The target is the DUF6752 domain-containing protein from Nocardioides.

Target sequence: MDKVKRLLNSDLRARVEVLEKEIQESRQLNMRLAELVDVVTELLVPLAERDEEGARQLLARYRNEVDSTMAGDRVGRDSSQ

Starting binder sequence: PSVAEIHRALLANANNPEGGFRVLVAAHEYLSRRFGPEELRPFRERLDEFGRDLARVARRLRARQ

In silico complex, binder last:
Amino acid sequence: MDKVKRLLNSDLRARVEVLEKEIQESRQLNMRLAELVDVVTELLVPLAERDEEGARQLLARYRNEVDSTMAGDRVGRDSSQ
Amino acid sequence: PSVAEIHRALLANANNPEGGFRVLVAAHEYLSRRFGPEELRPFRERLDEFGRDLARVARRLRARQ
Repeated sequence: MDKVKRLLNSDLRARVEVLEKEIQESRQLNMRLAELVDVVTELLVPLAERDEEGARQLLARYRNEVDSTMAGDRVGRDSSQ
Repeated sequence: PSVAEIHRALLANANNPEGGFRVLVAAHEYLSRRFGPEELRPFRERLDEFGRDLARVARRLRARQ
């Protein structure tokens, strides 16, 4: 009986871990979809108004936000800008 | 495609990753006629990454039958 309970608990734990991973992947996909949709939607407003410079400024701001999160000196940083 | 058509398609697919990806690819093509590749690089890279993740998930769903 104890060996059977341990086997059932191990199987249940493995199934829960798979489901949790699948839920996290689905959430990540939805978040990435929303992020990309938001960027395009923000660009569509000035483009519909033929404000190409306004759209270019929004795109540049998006690029800066992406680049700032990818700044390569976060590891070991303690005091510098 | 017009700005209005792209916007409508994005809203129709806001909760559909596969449909949303197709619309985003079309949106990228539209933007490419107006902006240079370096200006769009962050968007293109994130779009490509999203497409790879979709393909990976689709393969897993087929395998799980």

All structures and binding effects here come from computation, with nothing measured.

Q: What happens if the starting binder changes Leu10 to Val, Leu24 to Ser and Phe35 to Tyr?

A: Predicted binding is greatly reduced, and the starting design remains the current lead. Leu10 and Leu24 covered a hydrophobic patch formed by target Leu36, Val37 and Val40, while Phe35 lay against target Leu47, Ala55, Arg56 and Leu59. Small, polar serine probably suits that patch poorly, but the candidate has no reliable placement to inspect.

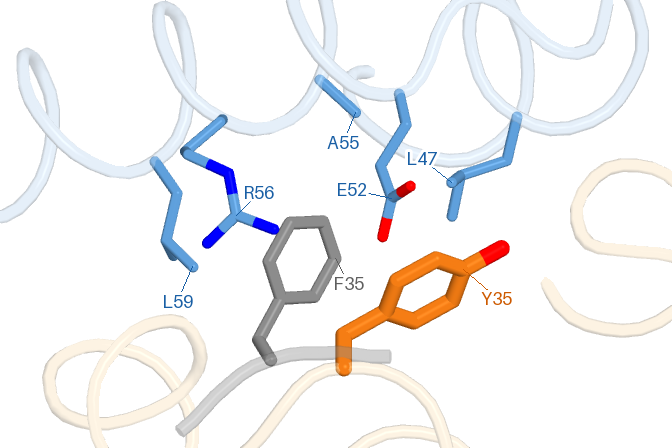
Phe35 to Tyr, overlaid on the earlier pose, with the old side chain gray, the new one orange, and target Leu47, Ala55, Arg56 and Leu59 blue. In every panel, a dashed line is a polar contact in that particular model; the discussion ignores those that don't recur across predictions.

Q: How does a candidate with Leu31 to Ala, Arg41 to Gln and Arg64 to Ile compare?

A: It is less likely to bind, by the model. Alanine only grazes target Leu43, which Leu31 covered, and Ile64 gives up a salt bridge to target Glu22, although binder Arg60 picks one up. Either loss could matter. Position 41 has no lasting contact in either form.

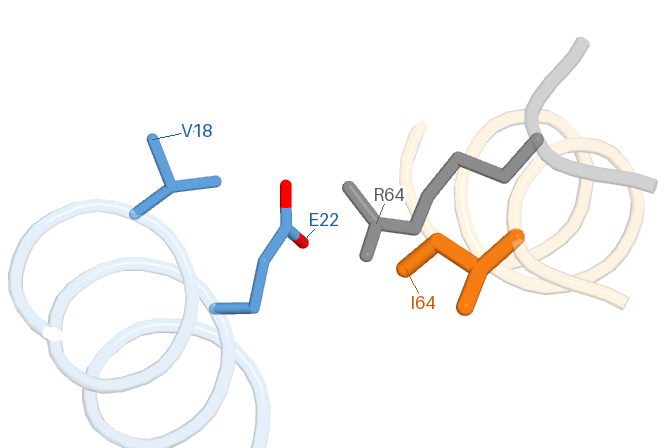
Arg64 to Ile, beside target Val18 and Glu22.

Q: What follows from Leu24 to Ile, Pro42 to Met and Asp53 to Glu?

A: Predicted binding falls sharply, and the binder cannot be placed with confidence. Leu24 touched target Leu36 and Val37, Pro42 sat against target Tyr62, Arg63 and Val66, and Asp53 paired with target Arg32. Methionine may be too bulky, though even the conservative changes alter shape or reach.

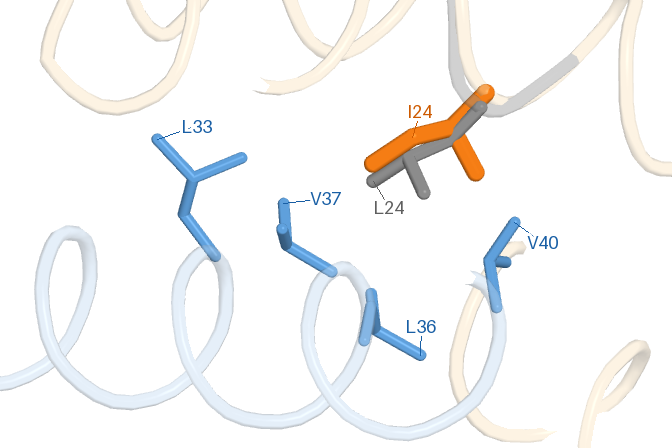
Leu24 to Ile, overlaid on the earlier pose near target Leu33, Leu36, Val37 and Val40.

Q: What about Phe35 to Ile, Pro42 to Asp and Val57 to Glu?

A: Modelled binding is greatly reduced. The binder shifts, Ile35 only brushes target Leu43 and Leu47, and Asp42 loses proline's contacts. Glu57 still touches target Leu29 but brings negative charge near target Glu25. Lost packing and repulsion plausibly combine.

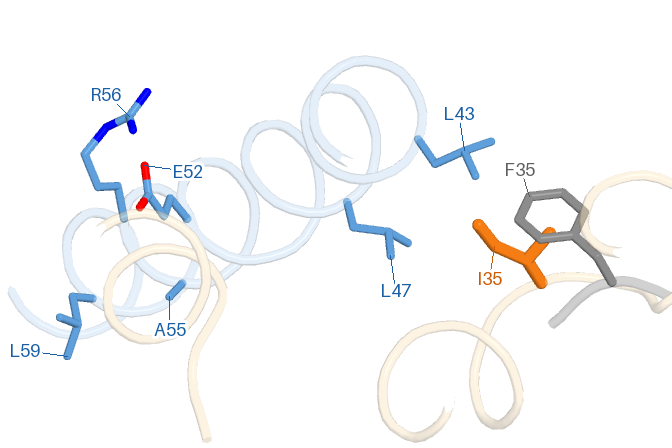
Phe35 to Ile, with target Leu43, Leu47, Ala55, Arg56 and Leu59.

Q: How do Leu40 to Phe, Arg46 to Pro and Arg64 to Met fare?

A: The model makes this candidate far less likely to bind. Phe40 adds contact with target Leu43, and Met64 with target Leu19, but the arginines' salt bridges to target Glu35 and Glu22 disappear. Proline, lacking a backbone hydrogen-bond donor, may also distort the binder's second helix.

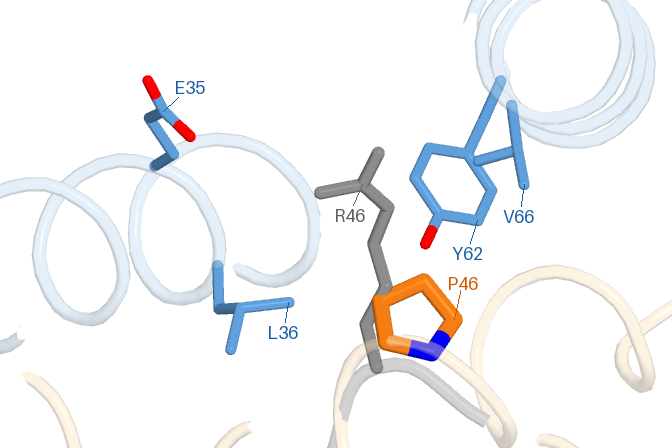
Arg46 to Pro, near target Glu35, Leu36, Tyr62 and Val66.

Q: What do Leu10 to Val, Val25 to Ala and Phe35 to Tyr do together?

A: Predicted binding is reduced. Val10 keeps leucine's partners, and position 25 stays off the interface. Tyr35 hydrogen-bonds to the backbone of target Leu43 but leaves target Ala55, Arg56 and Leu59, perhaps a poor trade. The first candidate shares two of these changes and suffers more, suggesting that its Ser24 is costly.

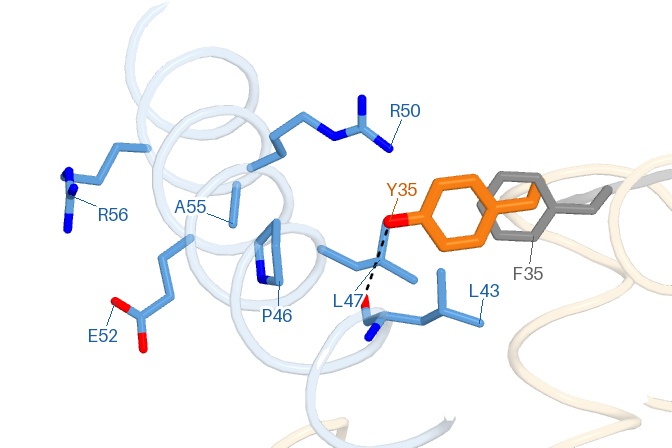
Phe35 to Tyr, with target Leu43, Leu47, Ala55 and Arg56.

Q: What is the effect of Leu47 to Trp, Phe50 to Val and Val57 to Leu?

A: Expected binding drops steeply, with no dependable pose. Phe50 spanned target Leu29, Arg32, Leu33 and Leu36, a surface valine is probably too small to cover. The larger residues at binder positions 47 and 57 might also crowd target Leu36 and Leu29.

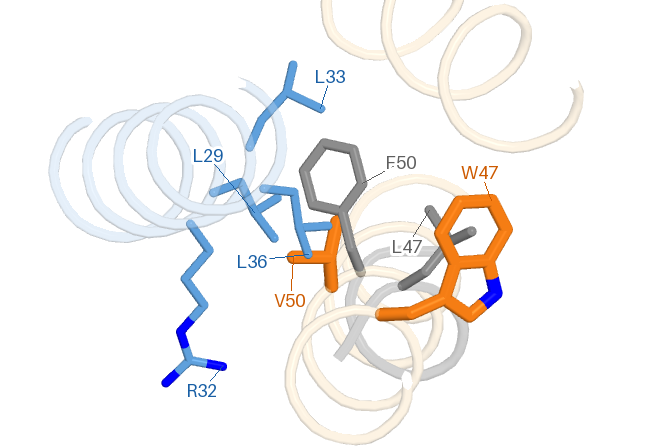
Phe50 to Val and Leu47 to Trp, with target Leu29, Arg32, Leu33 and Leu36.

Q: And Tyr30 to Phe, Leu31 to Arg and Glu38 to Asp?

A: Predicted binding is greatly reduced, and no trustworthy arrangement emerges. Tyr30 and Glu38 made only glancing contacts, whereas Leu31 rested on target Leu43. Placing a charge against that hydrophobic surface is the likeliest cause, though it is not tested alone.

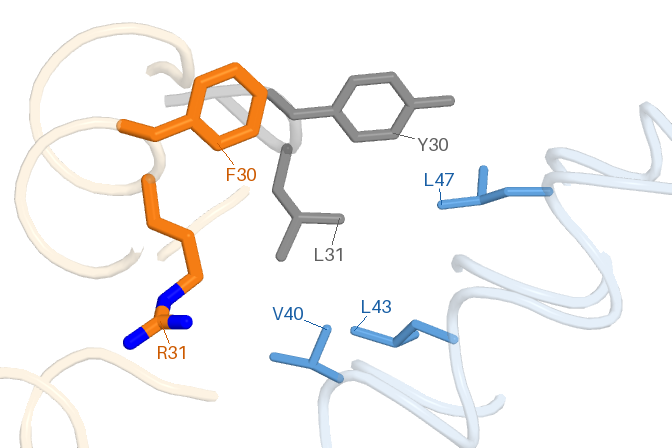
Leu31 to Arg and Tyr30 to Phe, overlaid on the earlier pose near target Val40, Leu43 and Leu47.

Q: How does the binder respond to Glu38 to Met, Phe43 to Ile and Arg60 to Glu?

A: It becomes less likely to bind, by the model. Position 43 trades target Leu36 and Val40 for target Val39 and Tyr62, while position 38 remains peripheral. Glu60 replaces a salt bridge to target Glu25 with like charges. Both that reversal and the lost ring may contribute.

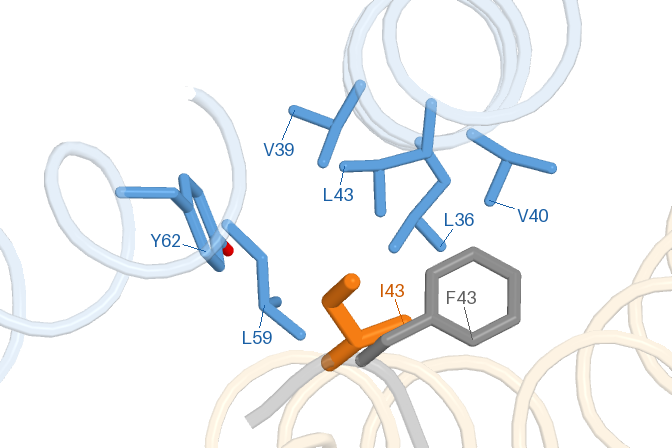
Phe43 to Ile, among target Leu36, Val39, Val40 and Tyr62.

Q: What comes of Glu39 to Ile, Leu40 to Phe and Asp53 to Asn?

A: Computed binding is reduced. Removing the two acids removes salt bridges to target Arg56 and Arg32, and position 40 moves from target Leu59 to target Leu43. The new ring apparently does not compensate for the missing charge pairs.

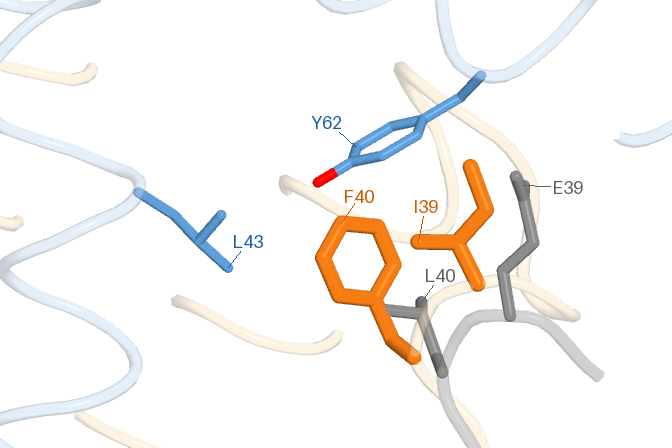
Glu39 to Ile and Leu40 to Phe, with the old binder overlaid on the new pose, near target Leu43 and Tyr62.

Q: What if the changes are Glu39 to Arg, Glu49 to Arg and Arg60 to Glu?

A: Predicted binding is reduced. The original residues formed salt bridges with target Arg56, Arg32 and Glu25, respectively. Each replacement now faces its own charge, so repulsion is a reasonable explanation, although the individual costs cannot be separated.

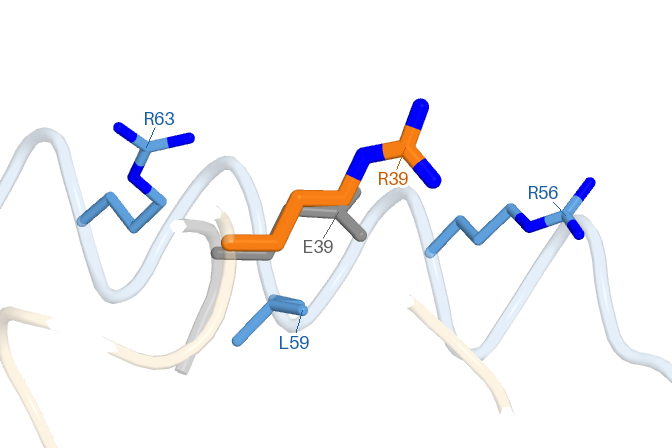
Glu39 to Arg, beside target Arg56, Leu59 and Arg63.

Q: How do Arg34 to Gln, Arg41 to Lys and Leu47 to Ile compare with the current lead?

A: They reduce modelled binding. Positions 34 and 47 only skim the target before and after, and position 41 makes no stable contact. Binder Leu24 loses target Val37 while binder Tyr30 gains target Leu44. These contacts do not clearly explain the result.

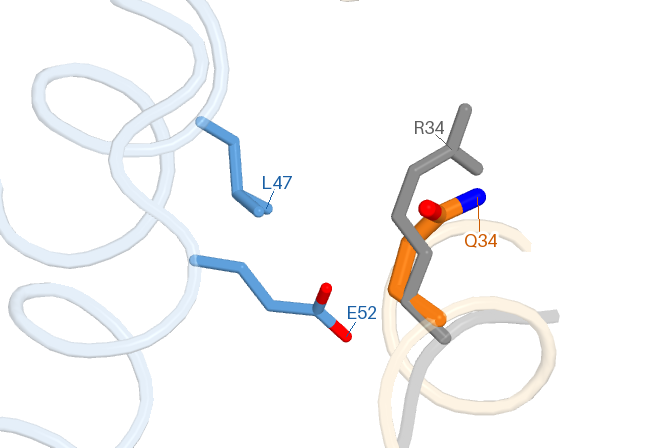
Arg34 to Gln, near target Leu47 and Glu52.

Q: What happens with Pro17 to Met, Glu39 to Asp and Pro42 to Ala?

A: Predicted binding is improved, and this candidate becomes the current lead. Where proline hardly reached the target, Met17 lies across target Leu29, Asn30 and Leu33, plausibly burying more hydrophobic surface. Asp39 pairs with target Arg56 and Arg63, and Ala42 retains target Val66. The pose also shifts: binder Val3 and Ile6 leave target Leu44 for target Leu19. No single change can take the credit.

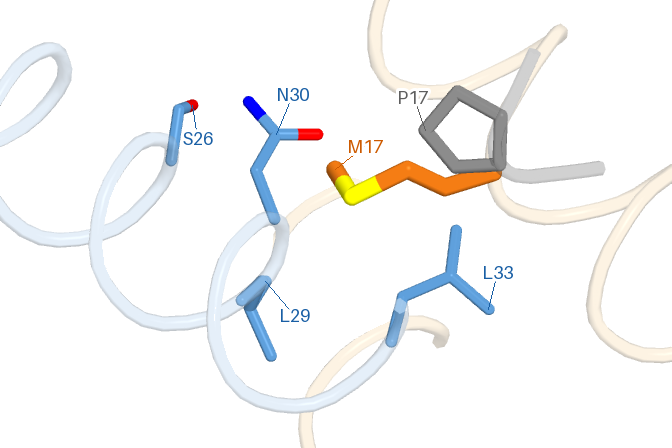
Pro17 to Met, with target Ser26, Leu29, Asn30 and Leu33.

Q: What do Val3 to Asp, Gly20 to Ala and Leu40 to Val do to the current lead?

A: The candidate is more likely to bind, by the model, and all three changes carry forward. Asp3 keeps contact with target Leu19 and adds a salt bridge to target Arg15. Ala20 sets a methyl group against target Leu33 and may steady the first helix. Val40 retains target Leu59, while binder Arg41 now pairs with target Asp67, despite approaching target Arg63.

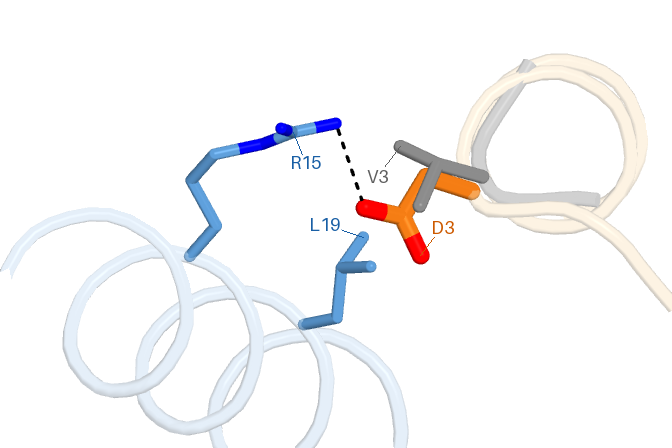
Val3 to Asp, beside target Arg15 and Leu19.

Q: What results from Leu24 to Met, Leu31 to Trp and Arg46 to Val?

A: Predicted binding is greatly reduced, leaving the pose uncertain. The leucines fitted against target Leu36, Val37 and Leu43, where longer or bulkier replacements may fit badly. Valine also cannot reproduce the salt bridge from Arg46 to target Glu35.

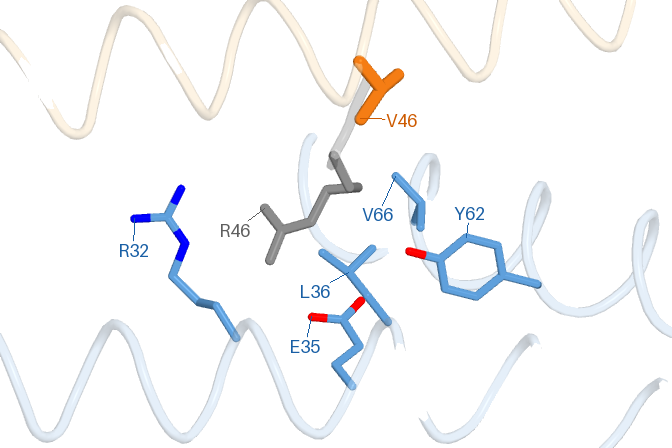
Arg46 to Val, overlaid on the earlier pose near target Arg32, Glu35 and Val66.

Q: How about Leu31 to Ile, Asp39 to Asn and Asp53 to Pro?

A: By the model, binding is far less likely. The binder shifts, taking position 31 from target Leu43 to target Leu33 and Leu36. The aspartates' salt bridges to target Arg56 and Arg32 vanish, and proline may additionally disrupt the second helix.

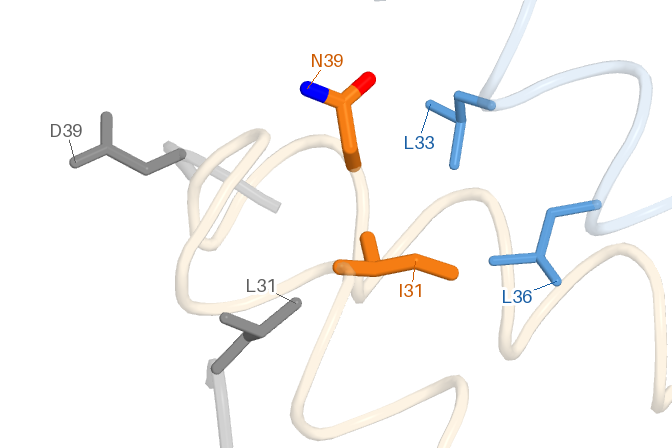
Leu31 to Ile and Asp39 to Asn, with the old binder overlaid on the new pose, near target Leu33 and Leu36.

Q: Where do Val40 to Ile, Ala42 to Leu and Glu49 to Tyr leave the design?

A: Its predicted binding is much reduced. Ile40 loses target Leu59, Leu42 loses alanine's seat against target Tyr62, Arg63 and Val66, and Tyr49 loses a backbone hydrogen bond with target Arg32. Together with the earlier methionine, this hints that position 42 has little room.

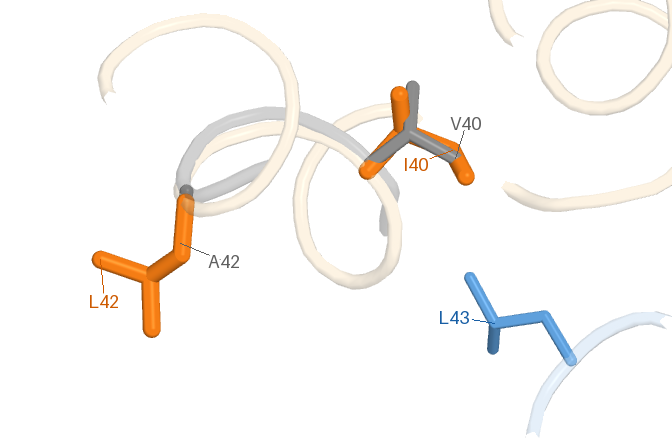
Ala42 to Leu and Val40 to Ile, with the old binder overlaid on the new pose, near target Leu43.

Q: What is the outcome of His7 to Asn, Arg33 to Glu and Asp39 to Glu?

A: Predicted binding is improved, and the current lead takes all three changes. Asp39 paired only with target Arg56 in the preceding lead. The longer Glu39 also reaches target Arg63, with a salt bridge and a backbone hydrogen bond. That may explain the gain, although positions 7 and 33, without persistent target contacts, could act indirectly.

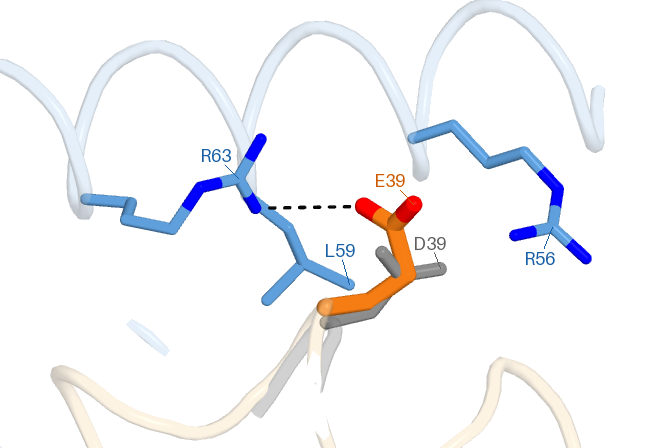
Asp39 to Glu, beside target Arg56, Leu59 and Arg63.

Q: How does a candidate with Leu10 to Asn, Leu31 to Lys and Glu45 to Lys fare?

A: Modelled binding is greatly reduced, with no reliable placement, so the current lead stands. Leu10 lay against target Glu22 and Ile23, and Leu31 against target Leu43. Polar replacements probably sacrifice that packing, outweighing any relief from moving Glu45's negative charge away from target Asp67.

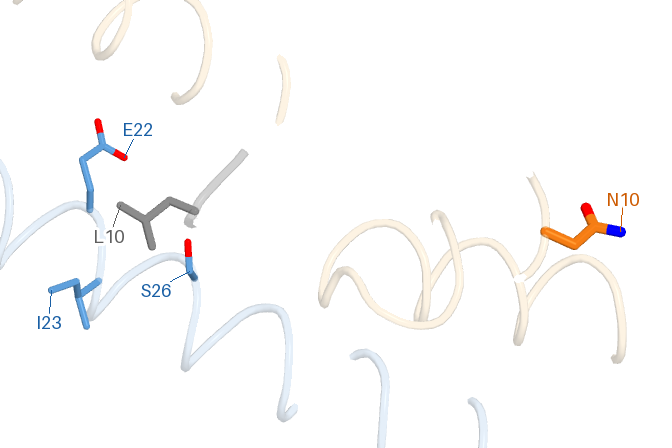
Leu10 to Asn, overlaid on the earlier pose near target Glu22, Ile23 and Ser26.

The best design overall is: PSDAEINRALLANANNMEGAFRVLVAAHEYLSERFGPEEVRAFRERLDEFGRDLARVARRLRARQ

Its predicted binding is greatly improved over the start, with a confidently modelled interface. It carries Val3 to Asp, His7 to Asn, Pro17 to Met, Gly20 to Ala, Arg33 to Glu, Leu40 to Val and Pro42 to Ala. Position 39 has returned to glutamate.

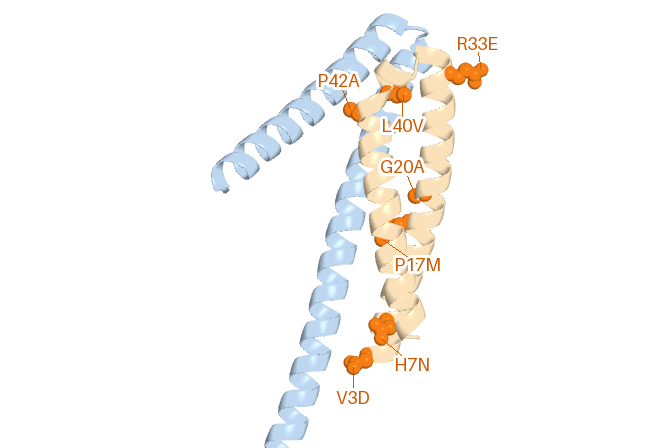
The whole final complex, with the target pale blue, the binder pale orange and side chains that differ from the start as orange spheres.

The predictions favor a binder whose two helices cover the target's long hydrophobic face. On the first, Leu10 meets target Ile23, Met17 and Ala20 cover target Leu33, Leu24 meets target Leu36 and Val37, Leu31 meets target Leu43, and Phe35 spans target Leu47 and Leu59. On the second, aromatic Phe43 and Phe50 share target Leu36, while small Ala42 fits against target Tyr62 and Val66.

Around this core, they favor complementary charges: binder acids at position 3 for target Arg15, at 39 for target Arg56 and Arg63, and at 53 for target Arg32, with binder arginines at 46 for target Glu35 and at 60 and 64 for the target's Glu22 and Glu25 patch.

Because the changes come in groups, these preferences are inferences. The predictions argue against polar or charged residues at binder positions 10, 24 and 31, smaller replacements for the phenylalanines, bulk at 42, proline in the middle of the second helix, and neutralizing or reversing the paired charges.